The target is a Fis family transcriptional regulator.

Target sequence: MNRNHKKTEASLVKALTLACEEIKSWEVGFSWLTHTVDYPHFPQSLVITCVFETDENVQTMINTSQDIRLRAEITSQLKRAQLLLQNPQQHIALDSEQSCHREHQGNWRKRLEGG

Starting nanobody, numbered sequentially along the chain: QVQLQESGGGLVQAGGSLRLSCAASGNISDIYAMGWYRQAPGKERELVASIFPLDFTYYADSVKGRFTISRDNAKNTVYLQMNSLKPEDTAVYYCAALLSGNFPAHPKHSSIWDYWGQGTQVTVSS

The predicted pose of the binder on its target:
């Protein structure tokens, strides 16, 4: 990873850490979040994965429109870090520990790599 | 391959201080981030602190204001200064390293980290 990619990664980590702490306070079954980037194709390659405890937690977020609230919070933190995305909704995915356990035996690195 | 060696653990009275060290060796040029986890008996391993490029740091809420992560790039060593220790800080402390690459860093989930040390015991007596 070159110097410019390291600077971008540091900005992402800072912004997403702030978003993570805010979303944890909502008590909606949110556990953690992470991001993946293929830097030669940044910003289009950025994916932010928001992980909830259960599949039901994710469905409730959608059914109560709190997924819109979550996407807005993340977008706001990225904007404050001067990371502007044209279509932020395409960059944010909701997932669960339950799905990872079922499909990848709890191995998040494997799941995030698209395996 | 990367090897991580922790040191500095021990027994300390509540209110005391310890400094943990984690020396990295091997193919260290690709290390992107380093961190400290801890595991108390009967509990899952939890993130304590991590350090990223440009010295961005993250701390678990339970240690904010008491613990400080830092690094010495010339020695390829990361430190955890632990002040105002409490009995609930008793755990095995593990150093972890995350390599740079085309896929992500995140400090929380242990399955994302590439390399781990063997751990060092910290015991805080009341």
């Amino acid at each position: 990873m070159n110097r410019n990619h390291k600077k971008t990664e540091a900005s992402l980590v800072k912004a997403l850490t702030l978003a993570c702490e805010e979303i944890k306070s909502w008590e909606v079954g949110f556990s953690w979040l992470t991001h993946t980037v293929d830097y030669p194709h940044f910003p289009q390659s950025l994916v932010i994965t928001c992980v909830f405890e259960t599949d039901e937690n994710v469905q409730t977020m959608i059914n109560t429109s709190q997924d819109i609230r979550l996407r807005a919070e993340i977008t706001s933190q990225l904007k404050r870090a001067q990371l502007l995305l044209q279509n932020p909704q395409q960059h944010i995915a909701l997932d669960s520990e339950q799905s990872c356990h079922r499909e990848h035996q709890g191995n998040w690195r494997k799941r995030l790599e698209g395996g | 391959q990367v090897q991580l060696q922790e040191s500095g653990g021990g027994l300390v009275q509540a209110g005391g201080s310890l400094r943990l060290s984690c020396a990295a060796s091997g193919n260290i040029s690709d290390i992107y981030a380093m961190g400290w986890y801890r595991q108390a008996p009967g509990k899952e391993r939890e993130l304590v602190a991590s350090i990223f490029p440009l010295d961005f740091t993250y701390y678990a809420d339970s240690v904010k204001g008491r613990f400080t992560i830092s690094r010495d790039n010339a020695k390829n060593t990361v430190y955890l200064q632990m002040n105002s220790l409490k009995p609930e800080d008793t755990a095995v402390y593990y150093c972890a390293a995350l390599l740079s690459g085309n896929f992500p860093a995140h400090p929380k989930h242990s399955s994302i980290w590439d390399y781990w040390g063997q751990g060092t015991q910290v015991t805080v007596s009341s």

All structures and binding effects described here are computed, and none has been measured.

## Variant 1

What does Ser111Tyr in the binder's CDR3 do?

Prediction: It gives a far poorer predicted binder. Ser111 hydrogen-bonds to the backbone of target Trp108. The tyrosine variant cannot be placed reliably, so it is only an inference that the ring is too large to replace that bond.

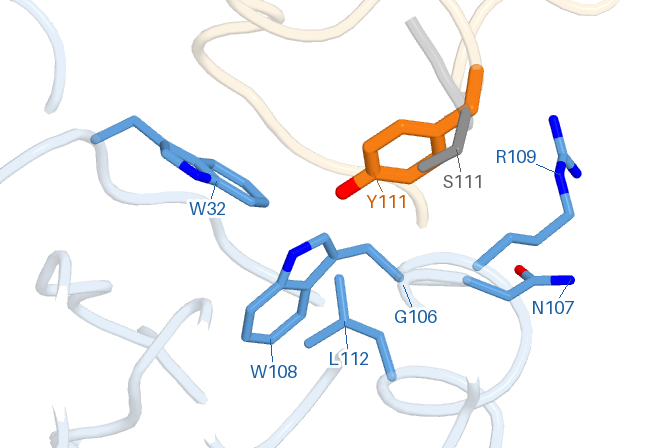
Ser111Tyr, with the old side chain gray, the new one orange and target residues including Trp108 blue. In every panel, a dashed line is a polar contact in that particular model; the discussion ignores those that don't recur across predictions.

## Variant 2

How does Phe56Ile in CDR2 fare?

Prediction: It is expected to reduce affinity greatly. Phe56 lies against Val13, Lys14 and Thr17 on a target helix. No dependable pose emerges with isoleucine, which may cover this surface less well than a broad ring.

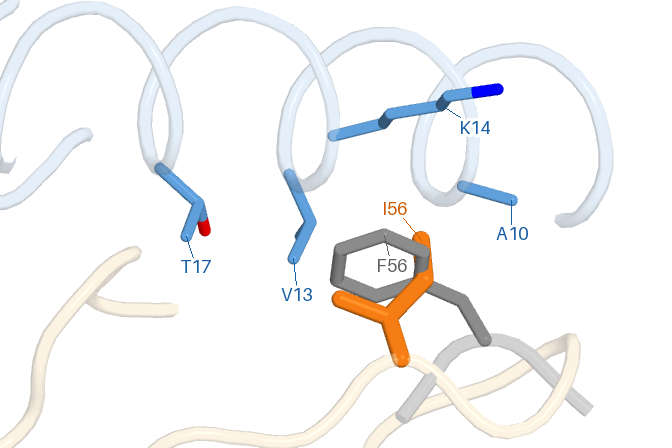
Phe56Ile beside target Ala10, Val13, Lys14 and Thr17.

## Variant 3

What follows from Ser111Leu in CDR3?

Prediction: This is a poorer predicted binder, so the starting design remains the current lead. Its binding geometry is uncertain, but leucine has no hydroxyl to offer the target Trp108 backbone, a plausible cause.

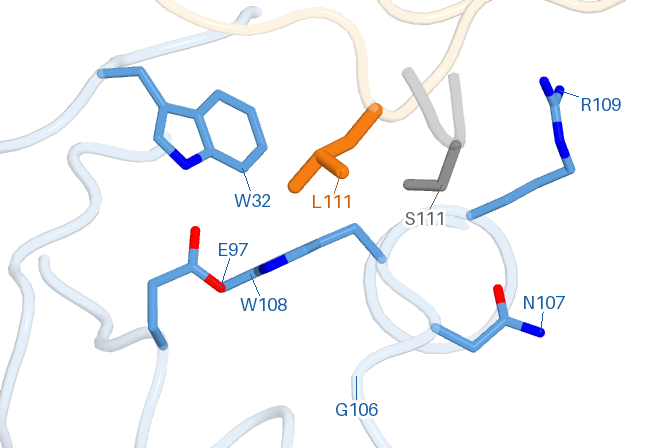
Ser111Leu near target Gly106, Asn107 and Trp108.

## Variant 4

What is the effect of Ile112Phe in CDR3?

Prediction: Expected affinity is about the same, and the change is not kept. Both residues touch target Trp32 and hydrogen-bond through their backbone to target Arg109. Phenylalanine also reaches target Trp108 and Leu112, but binder Ser111 loses its bond to Trp108, perhaps cancelling the gain.

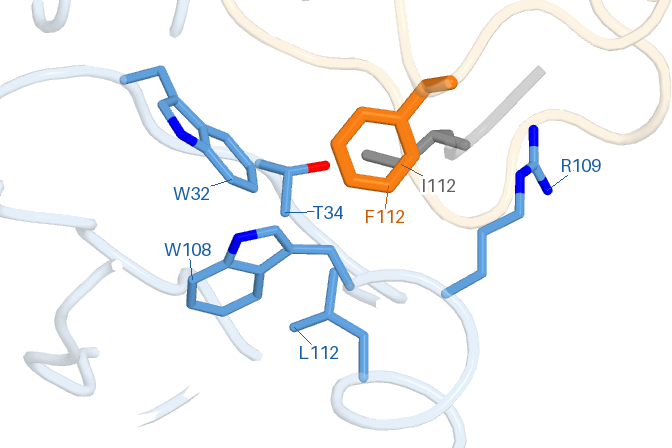
Ile112Phe with target Trp32, Trp108, Arg109 and Leu112.

## Variant 5

How does Tyr32Ser + Phe103Gly + Pro107Ser + His109Ser, spanning CDR1 and CDR3, compare?

Prediction: It is a better predicted binder and becomes the current lead. Phe103 rests on target Arg109 and Glu113, whereas Gly103 pairs backbone to backbone with target His35, in a strand. Ser107 gains contact with target Trp32, and Ser109 retains histidine's packing on target Trp32 and Trp108. Binder Ser32 keeps tyrosine's contact with target Met1 but gives up the packing and hydrogen bond to Glu9.

Elsewhere, binder Ser29 gains a backbone bond with Met1, binder Pro53 meets Glu9, and binder Lys108 loses its bond to target Ser31. A more flexible loop may settle against the strand more easily, though no single change can be credited.

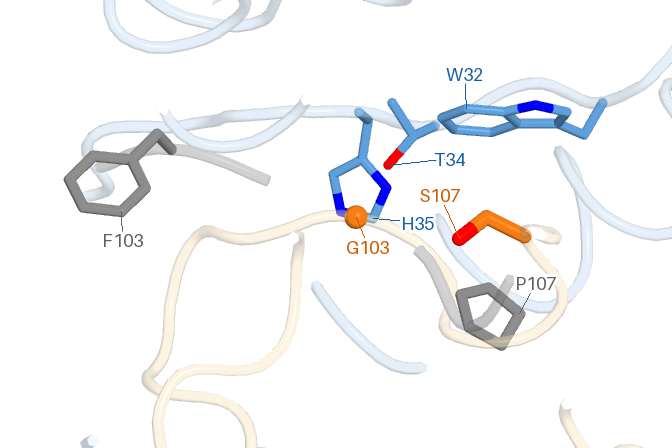
Phe103Gly + Pro107Ser near target Trp32, Thr34 and His35, with the old binder overlaid on the new pose.

## Variant 6

What does Ile112Leu in CDR3 do to the current lead?

Prediction: Predicted binding is essentially unchanged, and isoleucine stays. Here Ile112 touches target Leu112, while the leucine replacement touches target Trp32, Thr34 and Trp108. The site seems to accept several hydrophobic shapes.

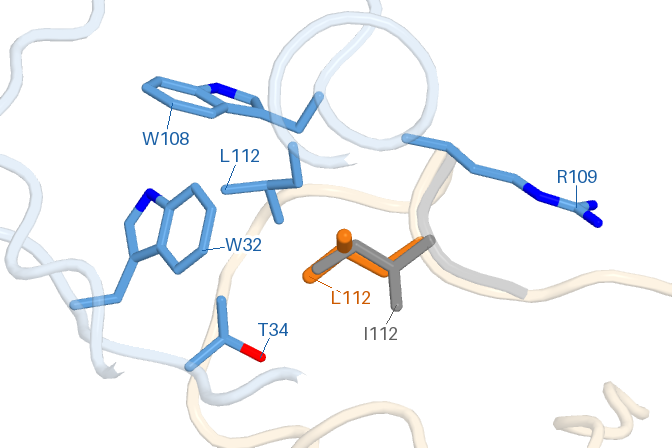
Ile112Leu among target Trp32, Thr34, Trp108 and Leu112.

## Variant 7

What happens with Ser32Phe + Gly101Phe + His106Val + Ser109Tyr, in CDR1 and CDR3?

Prediction: Affinity is expected to fall sharply. In the current lead, Ser32 touches target Met1, Gly101 pairs with the backbone of target Val37, His106 grazes target Thr17, Cys20 and Leu33, and Ser109 sits against target Trp32 and Trp108. The variant has no trustworthy pose. The added rings may crowd the interface, but their effects cannot be separated.

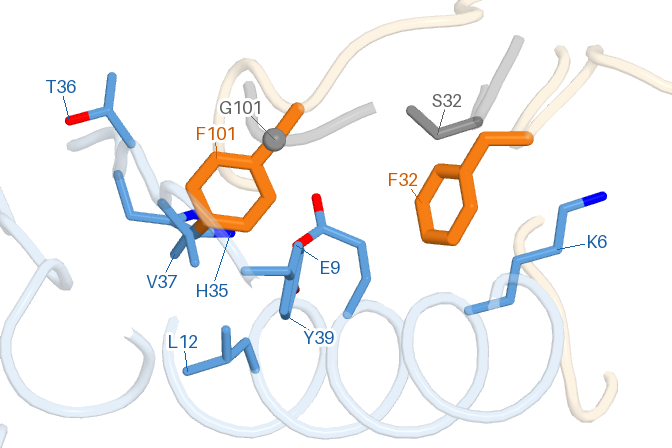
Ser32Phe + Gly101Phe with target Glu9, His35, Val37 and Tyr39.

## Variant 8

How does Leu99Arg + Pro104Val + Lys108Gly in CDR3 fare?

Prediction: A far better predicted binder results, and it becomes the current lead. Neither residue at position 99 makes lasting target contact. Pro104 packs against target Thr34 and His35, while Val104 only brushes the strand from Trp32 to His35. Gly108 gives up lysine's salt bridge to target Glu53 and skims target Trp32. Binder Asn102 gains contact with target Arg109, and binder Ser107 loosens from Trp32. These contacts do not explain so large a gain; a more favorable loop shape might.

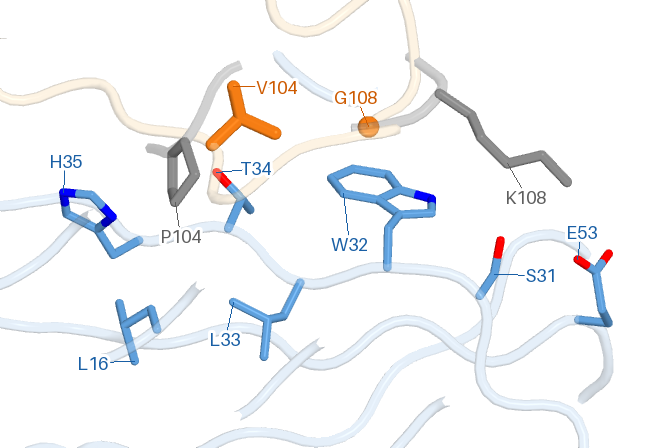
Pro104Val + Lys108Gly with target Trp32, Thr34, His35 and Glu53.

## Variant 9

What comes of Phe52Ile + Phe56Leu + Tyr58His in CDR2?

Prediction: The set is expected to reduce affinity greatly. Ile52 still touches target Val13, but Leu56 loses Val13 and keeps only target Lys14, and His58 loses tyrosine's contact with target Thr17. Binder Ser29 no longer bonds to target Met1, although the backbone of binder Asn102 gains a bond to target Arg109. Thinner coverage of the helix probably contributes.

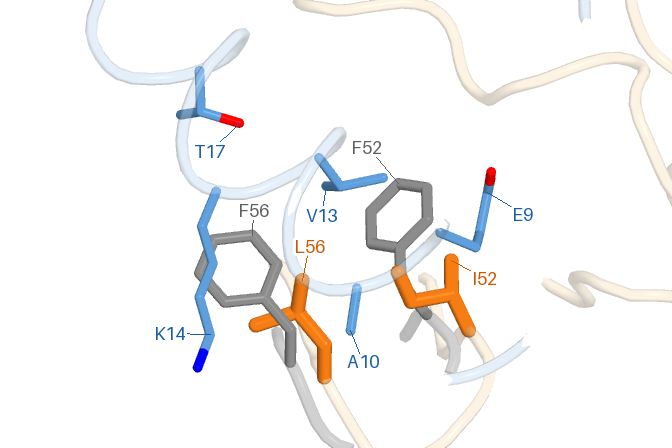
Phe52Ile + Phe56Leu beside target Val13, Lys14 and Thr17.

## Variant 10

What does Phe52Thr in CDR2 do?

Prediction: It makes a much poorer predicted binder. Threonine does not maintain the ring's contact with target Val13, and binder Pro53 comes away from target Glu9. A small polar side chain appears unable to supply this hydrophobic packing.

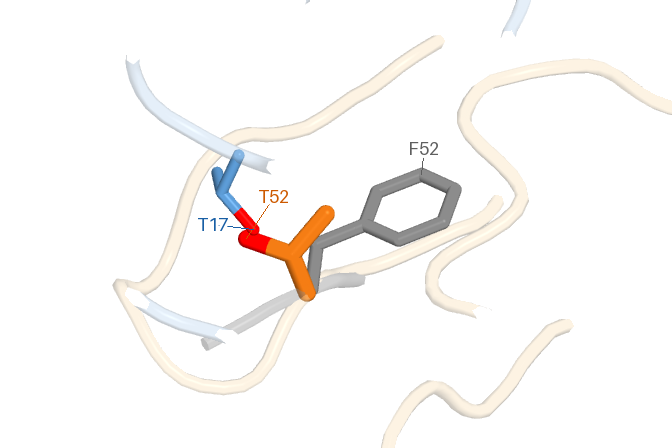
Phe52Thr with target Thr17, the old binder overlaid on the new pose.

## Variant 11

How does Gly101Pro + Gly103Ile + Ser107Ile in CDR3 compare?

Prediction: A large drop in affinity is expected. Pro101 loses glycine's backbone bond with target Val37. Ile103 trades backbone bonds to target Thr34 and His35 for packing on Thr36, Arg109, Leu112 and Glu113. Ile107 meets target Cys20, where serine only grazes Lys24 and Trp32.

Binder Val104 takes up a backbone bond with His35, but binder Ser29, Ser32 and Ser100 leave target Met1, and binder Arg99 nears the likewise positive target Arg109. The new packing apparently cannot offset the disruption.

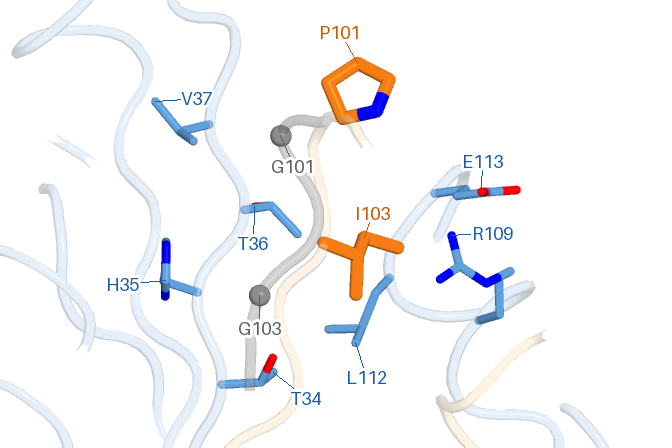
Gly101Pro + Gly103Ile with target Thr34, His35, Val37 and Arg109.

## Variant 12

What follows from Ser29Met + Gly103Thr + Ser109Ile + Ser111Tyr, in CDR1 and CDR3?

Prediction: This is a far poorer predicted binder. Met29 loses the backbone bond with target Met1. Thr103 touches target Thr36 instead of bonding to Thr34 and His35, and Ile109 keeps target Trp32 but loses Trp108. Tyr111 hydrogen-bonds to target Trp32, Glu97 and Trp108, replacing serine's bonds to the backbone of target Gly106 and Trp108.

Binder Val104 and His106 gain contacts, but binder Gly101 separates from target Val37. The lost backbone bonds may outweigh the additions.

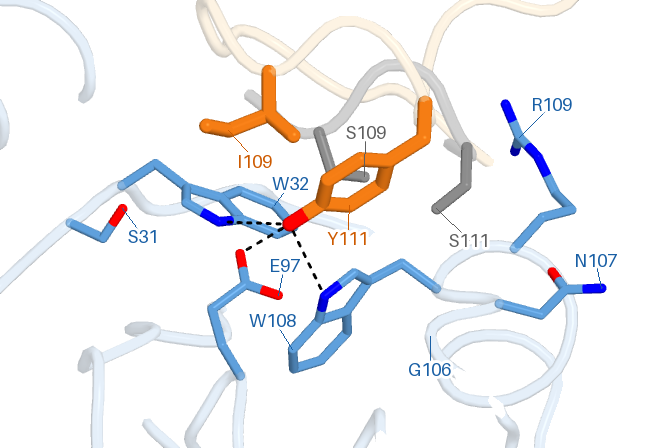
Ser109Ile + Ser111Tyr with target Trp32, Glu97, Gly106 and Trp108.

## Variant 13

What is the effect of Ser29Phe + Pro53Thr + Thr57Ala, in CDR1 and CDR2?

Prediction: It is expected to reduce affinity markedly. Phe29 merely brushes target Met1, without serine's backbone bond. Thr53 swaps proline's packing on target Lys6 and Glu9 for hydrogen bonds to the backbone of Lys6 and Ala10. Position 57 has no persistent contact either way. Binder Ser32 and Leu54 lose target Met1 and Lys7, respectively, suggesting a looser fit around the target's N-terminus.

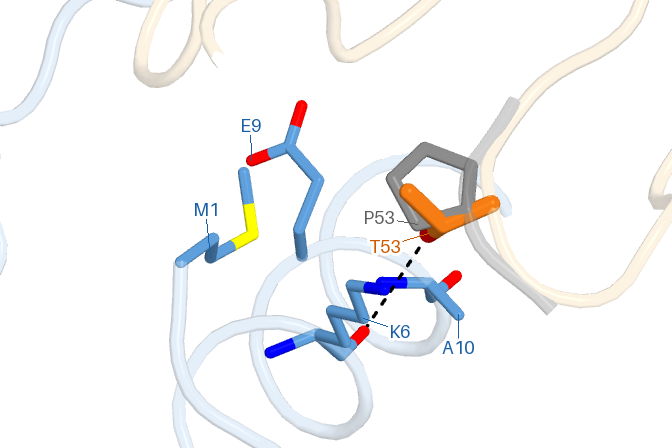
Pro53Thr near target Met1, Lys6, Glu9 and Ala10.

## Variant 14

How does Ser32Arg + Pro53Leu + Gly108Ala + Ile112Val, across all three CDRs, fare?

Prediction: Predicted binding is much poorer. Arg32 leaves target Met1 for a salt bridge with target Glu9. Leu53 and Ala108 retain their predecessors' contacts, while Val112 keeps target Trp32 and Arg109 but loses Trp108. The backbone bonds from binder Ser29 and Gly101 to target Met1 and Val37 disappear, which may cost more than the salt bridge returns.

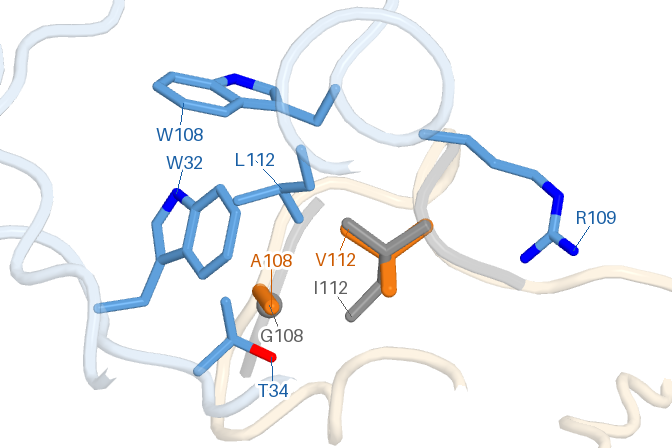
Gly108Ala + Ile112Val with target Trp32, Trp108 and Arg109.

## Variant 15

What does His106Gly in CDR3 do?

Prediction: It is expected to enhance affinity, and the variant becomes the current lead. His106 lies against target Thr17, Cys20 and Lys24, whereas glycine scarcely reaches Cys20. Lost contacts alone do not explain the gain, but removing the side chain may let neighboring binder Ala105 sit more snugly.

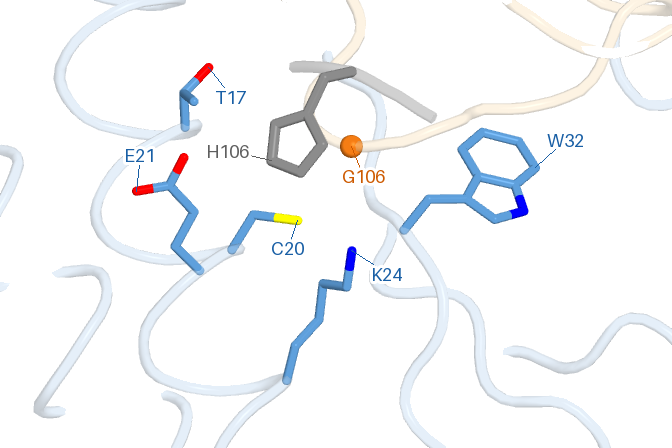
His106Gly beside target Thr17, Cys20 and Lys24.

## The resulting design

The best design overall carries Tyr32Ser + Leu99Arg + Phe103Gly + Pro104Val + His106Gly + Pro107Ser + Lys108Gly + His109Ser. It is a far better predicted binder than the start, with a confidently modelled interface.

Final sequence: QVQLQESGGGLVQAGGSLRLSCAASGNISDISAMGWYRQAPGKERELVASIFPLDFTYYADSVKGRFTISRDNAKNTVYLQMNSLKPEDTAVYYCAALRSGNGVAGSGSSSIWDYWGQGTQVTVSS

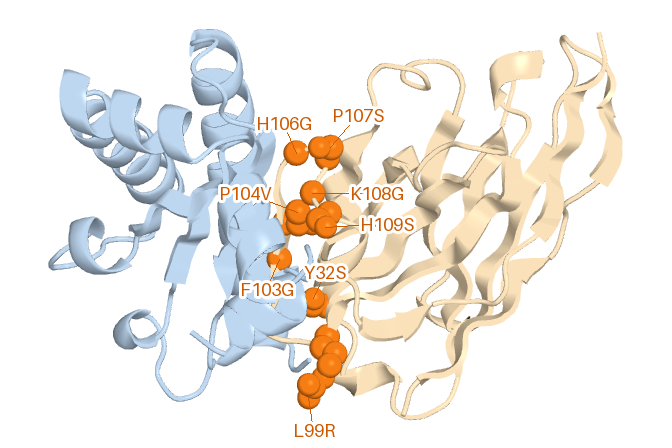
The whole final complex, with the target pale blue, the binder pale orange and side chains that differ from the start as orange spheres.

## What this target wants

The predictions favor a CDR3 rich in small residues that lays its backbone along the target's strand and adjoining loop. Binder Gly101, Gly103 and Ala105 pair with target Val37, His35 and Leu33, and glycine is preferred to histidine at binder position 106. Further along, Ser111 offers a small hydroxyl side chain to the backbone of target Gly106 and Trp108. Binder Ser109 and Ile112 cover target Trp32 and Trp108, with leucine or phenylalanine tolerated at 112 in earlier designs, and binder Asp114 forms a salt bridge with target Arg109.

On the target helix, the predictions favor aromatic binder residues, especially Phe52 and Phe56, which together with Tyr58 cover target Val13, Lys14 and Thr17. Binder Pro53 and Leu54 pack nearer the start of that helix, and the small Ser29 and Ser32 hold target Met1.

They disfavor replacing the rings at binder positions 52 and 56, enlarging Ser111, and combinations that add bulk at 29, 32, 101 or 103. New side-chain contacts seem a poor trade for this interface's backbone hydrogen bonds.